Q: The target is a WGR domain-containing protein from Burkholderiales.

Target sequence: MNITSANALSVGKYLLSPLIKLTESGQYAASVSVRSGRGSGTHDRIFRFTPFFATREEATLYALTQGRSFVRQAT

Starting nanobody sequence: EVQLVESGGGLVQPGRSLTLSCAASGFTISQYYNGWYRQAPGKQRELVAAILEDLTHYADSVKGRFTISRDNAKNSIYLQMNSLRPEDTALYYCAAIDFVQRNKSYWGQGTQVTVSS

A: All structures and binding effects here are computed estimates that only experiments could confirm.

Q: What does L52W do in the binder's CDR2?

A: Predicted binding is weaker. Binder Leu52 rests against Leu61 and Thr65 on a target helix, and tryptophan may be too bulky there. The candidate has no reliable placement, so its contacts are unknown.

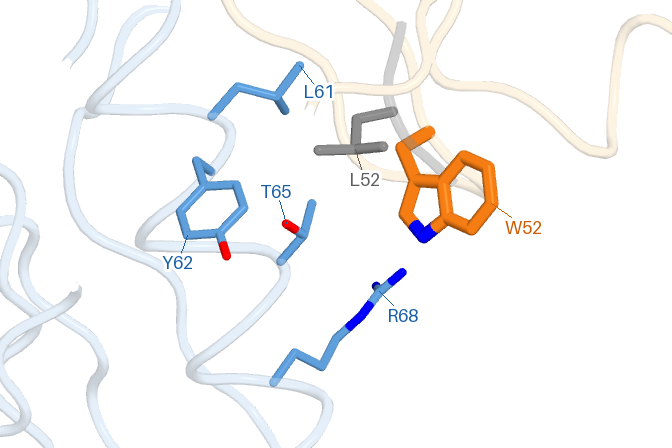
L52W, with the old side chain gray, the new one orange, and target Leu61, Tyr62, Thr65 and Arg68 blue. The close-ups each come from a single predicted structure, whose polar contacts are dashed; only those that persist from model to model count as bonds in the text.

Q: And I97N, in CDR3?

A: The calculation disfavors it. Binder Ile97 only grazes target Glu58, and the candidate's binding geometry is uncertain, so contacts do not explain the loss.

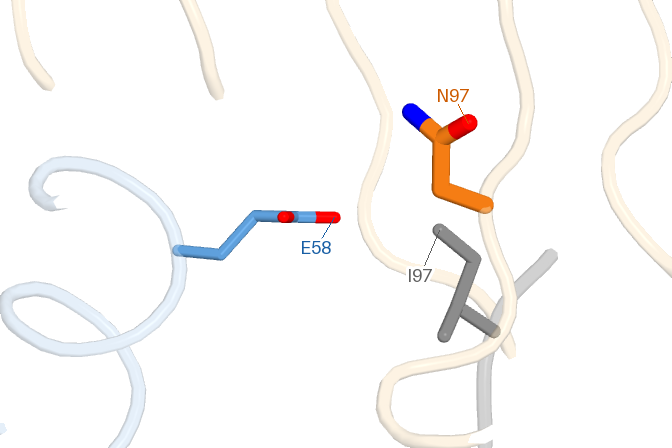
I97N beside target Glu58.

Q: How does L55K, in CDR2, fare?

A: It brings a large predicted loss. Binder Leu55 nestles among target Leu9, Leu64, Thr65 and Arg68. Lysine cannot be placed reliably, but a positive charge probably suits neither the leucines nor the arginine.

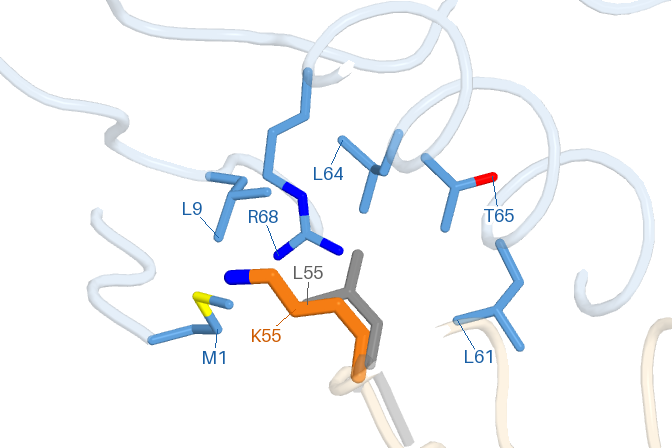
L55K overlaid on the baseline pose, near target Leu9, Leu64, Thr65 and Arg68.

Q: What about Y33D, in CDR1?

A: The modelled interface deteriorates sharply. Binder Tyr33 lies against target Glu58 and Leu61. No dependable arrangement emerges with aspartate, which removes the ring and could repel Glu58.

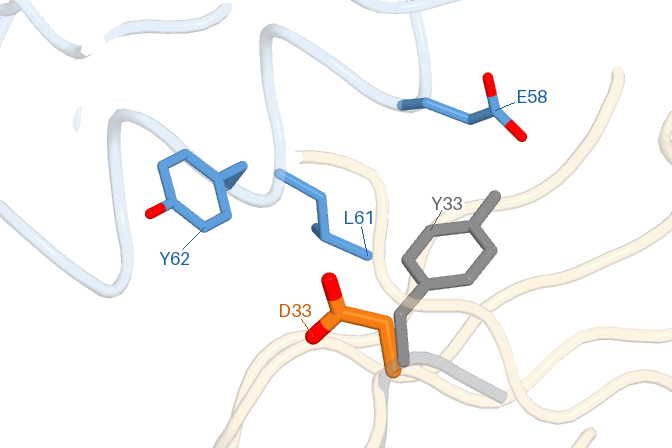
Y33D overlaid on the baseline pose, with target Glu58, Leu61 and Tyr62.

Q: What happens with L52I?

A: The modelled interaction gets weaker, and the new contacts are uncertain. Isoleucine matches leucine in size but branches nearer the backbone, so shape may matter against target Leu61 and Thr65.

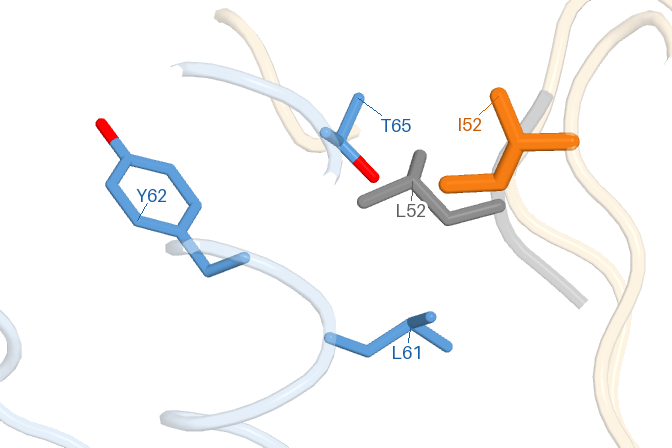
L52I with target Leu61, Tyr62 and Thr65.

Q: And Y33R?

A: Predicted binding is much weaker. Arginine could in principle pair with target Glu58, yet no trustworthy complex results. With both charges disfavored, the tyrosine ring's packing seems to be what counts.

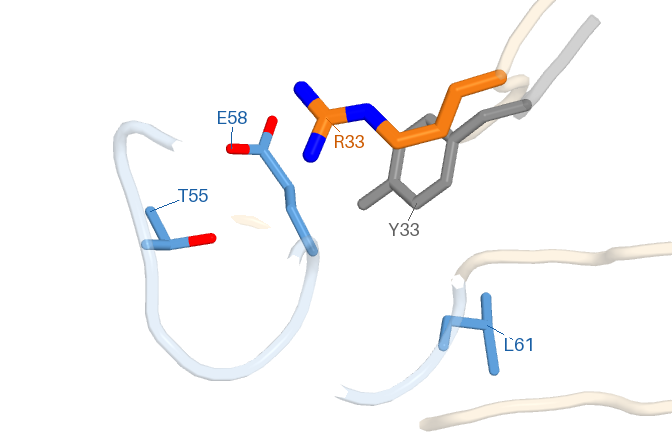
Y33R overlaid on the baseline pose, near target Thr55, Glu58 and Leu61.

Q: How does L55W compare with the baseline?

A: It is strongly disfavored by the calculation. Tryptophan keeps the position hydrophobic but may not fit where leucine meets target Leu9 and Leu64. Its own placement is unresolved.

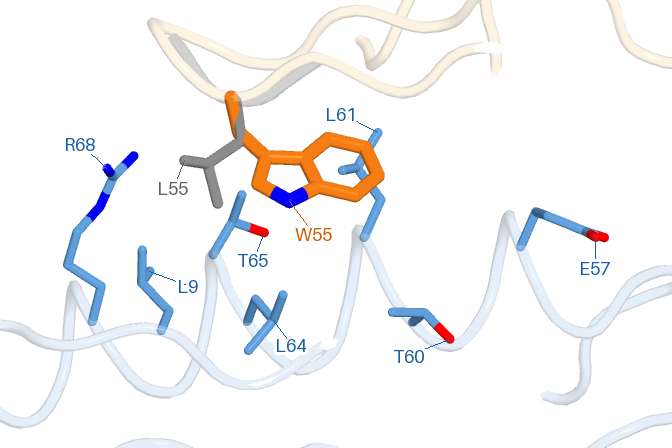
L55W overlaid on the baseline pose, among target Leu9, Leu61, Leu64 and Arg68.

Q: What comes of L55I+R102E, spanning CDR2 and CDR3?

A: A predicted loss. Isoleucine reshapes the side chain facing the target leucines, while glutamate cannot donate a side-chain hydrogen bond where binder Arg102 meets the backbone of target Phe52. The candidate's geometry is uncertain, and either change could be responsible.

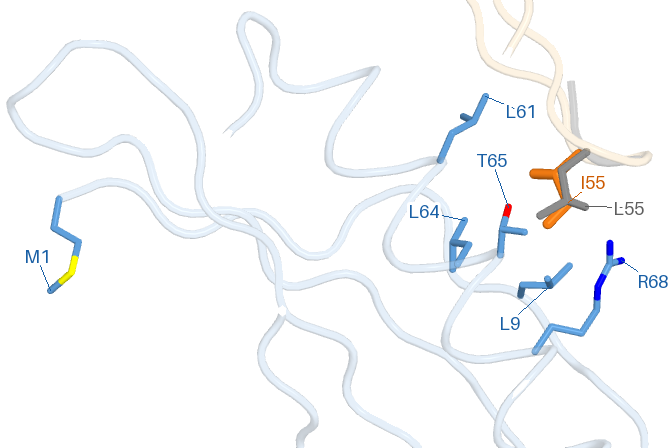
L55I with target Leu9, Leu64, Thr65 and Arg68.

Q: And D54Y, in CDR2?

A: The modelled interaction gets far weaker. Binder Asp54 forms a salt bridge with target Arg68. Losing that charge pair is a plausible cause, as is tyrosine's bulk, though no reliable structure shows which.

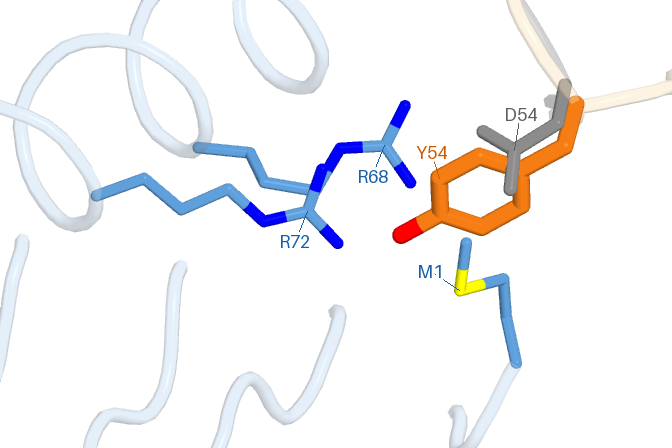
D54Y overlaid on the baseline pose, with target Met1, Arg68 and Arg72.

Q: What does H57N do in the same loop?

A: The modelled interface improves, and this candidate becomes the baseline. Binder His57 leans against target Glu57. Asparagine keeps that contact and adds a hydrogen bond to the glutamate's backbone. That bond may outweigh two apparent costs: binder Leu55 loses touch with target Leu9, and binder Asp60 comes near the like-charged target Glu57.

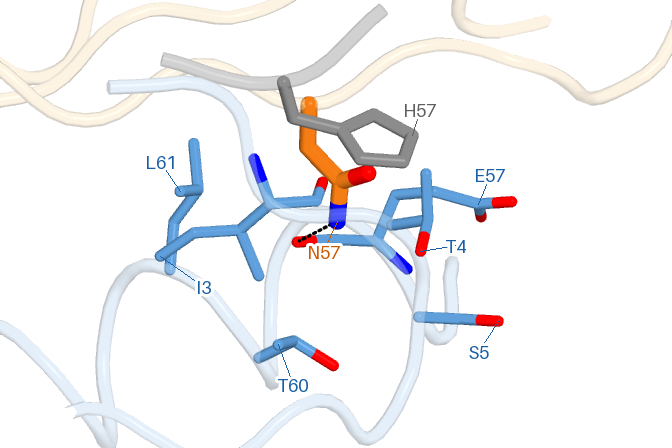
H57N with target Ile3, Glu57, Thr60 and Leu61.

Q: How about Y33N+N57H?

A: The predicted loss is large, with no dependable placement. The pair removes the ring beside target Glu58 and Leu61 and gives up the asparagine that bonds to the target backbone. Earlier candidates suggest that both changes hurt.

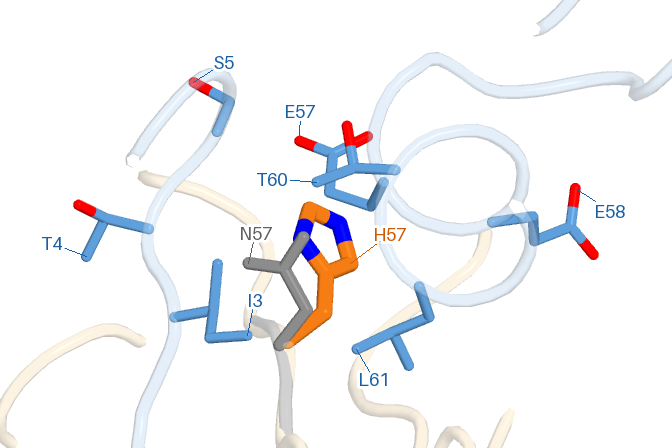
N57H overlaid on the baseline pose, near target Ile3, Glu57 and Leu61.

Q: And R102T?

A: Predicted binding is weaker. Binder Arg102 hydrogen-bonds to the backbone of Phe52 in a target loop, whereas threonine, probably too short, makes no lasting contact. A new contact between binder Val100 and target Tyr62 apparently does not compensate.

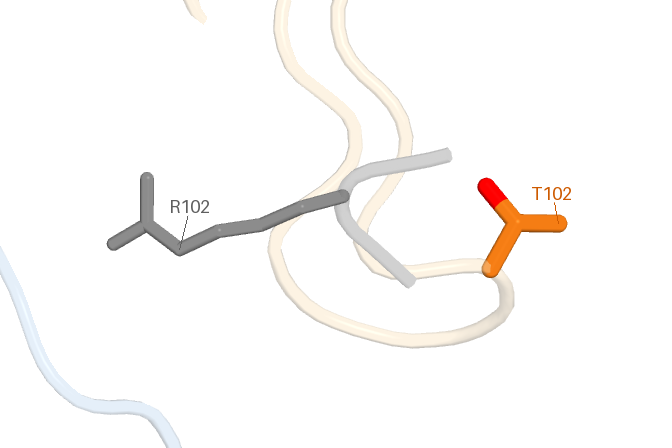
R102T with the old binder overlaid on the new pose and no target residue close enough to draw.

Q: What about E53Q+Y58N, both in CDR2?

A: The calculation favors the pair, and both join the baseline. At binder position 53, glutamine still touches target Thr65 but trades the salt bridge with target Arg68 for a hydrogen bond. Binder position 58 only brushes target Asn2 and Glu57, before and after. Elsewhere, framework Leu47 gains contact with target Thr55, and binder Leu55 loses contact with Arg68. These shifts offer no clear explanation, and neither change can be credited alone.

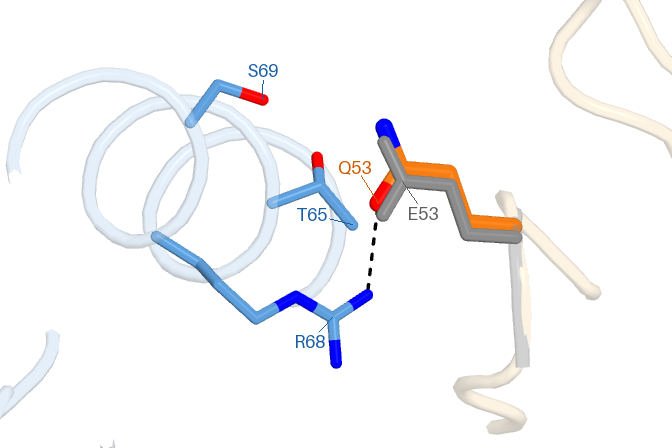
E53Q with target Thr65, Arg68 and Ser69.

Q: How does L55Y+T56L fare?

A: The modelled interface deteriorates greatly. In the baseline, binder Leu55 touches target Met1 and Thr65, while binder Thr56 pairs backbone to backbone with target Met1 and Ile3 and also hydrogen-bonds to Asn2 and the Met1 backbone. Tyrosine may crowd the site, and leucine lacks threonine's hydroxyl. The new contacts are unresolved, and the two effects cannot be separated.

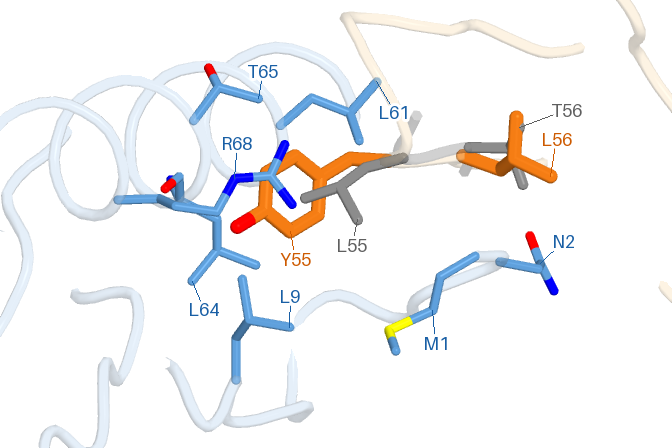
L55Y+T56L overlaid on the baseline pose, with target Met1, Asn2, Leu9 and Thr65.

Q: And F99L, in CDR3?

A: The modelled interaction gets weaker. Binder Phe99 sits against target Pro51, Phe53, Glu58 and Tyr62, and leucine keeps all but Pro51. Binder Tyr33 and Tyr37 also lose hydrogen bonds to target Glu58, and binder Leu47 leaves target Thr55, although binder Leu55 regains target Leu9. The larger ring may fill this partly aromatic patch better and steady neighboring contacts.

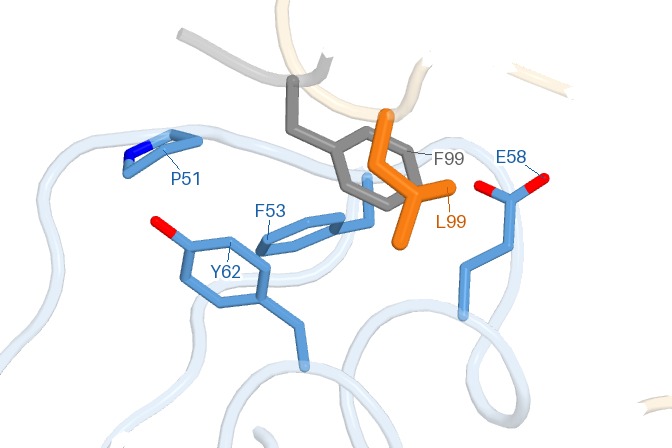
F99L with target Pro51, Phe53, Glu58 and Tyr62.

Q: What does L52M do?

A: It gives a predicted gain and enters the baseline. Methionine touches target Leu61 and Thr65, as leucine does. Binder Tyr33, however, leaves target Glu58 to lie against Tyr62 and Thr65 and hydrogen-bond to Gln66, while binder Leu47 loses target Glu57. A flexible, unbranched chain may allow a fit that tryptophan and isoleucine do not.

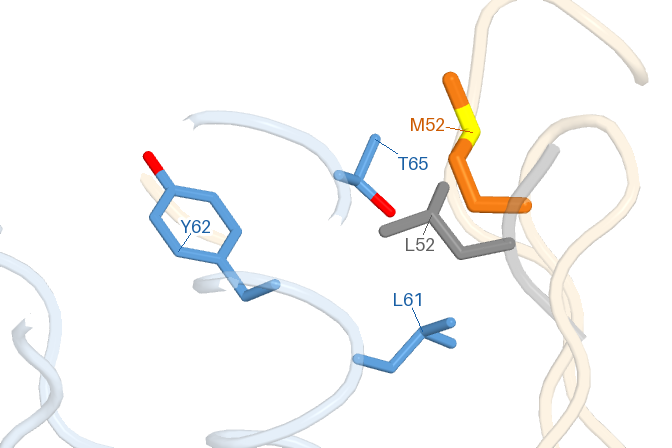
L52M with target Leu61, Tyr62 and Thr65.

Q: Which candidate is best overall?

A: The one carrying L52M+E53Q+H57N+Y58N. Its predicted binding is much stronger than the starting design's, and its interface is modelled with confidence.

Its sequence: EVQLVESGGGLVQPGRSLTLSCAASGFTISQYYNGWYRQAPGKQRELVAAIMQDLTNNADSVKGRFTISRDNAKNSIYLQMNSLRPEDTALYYCAAIDFVQRNKSYWGQGTQVTVSS

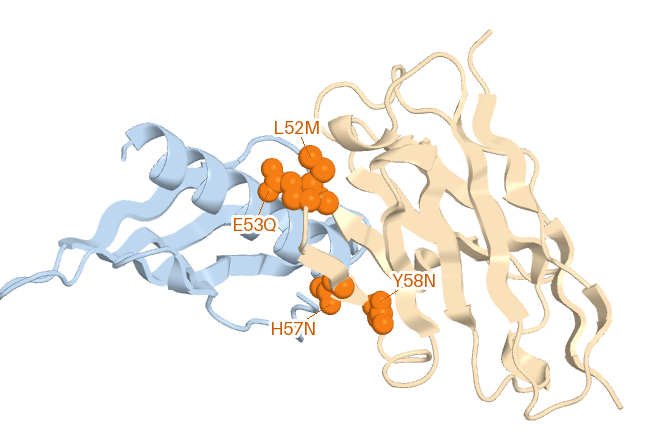
The whole final complex, with the target pale blue, the binder pale orange and side chains that differ from the start as orange spheres.

Q: What does this target want from a binder?

A: The predictions favor well-fitted hydrophobic side chains along the target helix: Met52 against target Leu61 and Thr65, Leu55 near target Leu9 and Leu64, and the rings of Tyr33 and Phe99 beside target Tyr62.

They also favor polar partners around that core. Binder Asp54 and Gln53 engage target Arg68, though Gln53 is favored only as a pair with Asn58, and framework Tyr37 bonds to target Glu58. The target backbone matters too: binder Thr56 bonds to it at Met1 and Ile3, Asn57 at Glu57, and Arg102 at Phe52.

On the binder, the calculation disfavors charge at position 33, lysine or large rings at 55, tryptophan or isoleucine at 52, tyrosine at 54, asparagine at 97, and the smaller leucine at 99 or threonine at 102.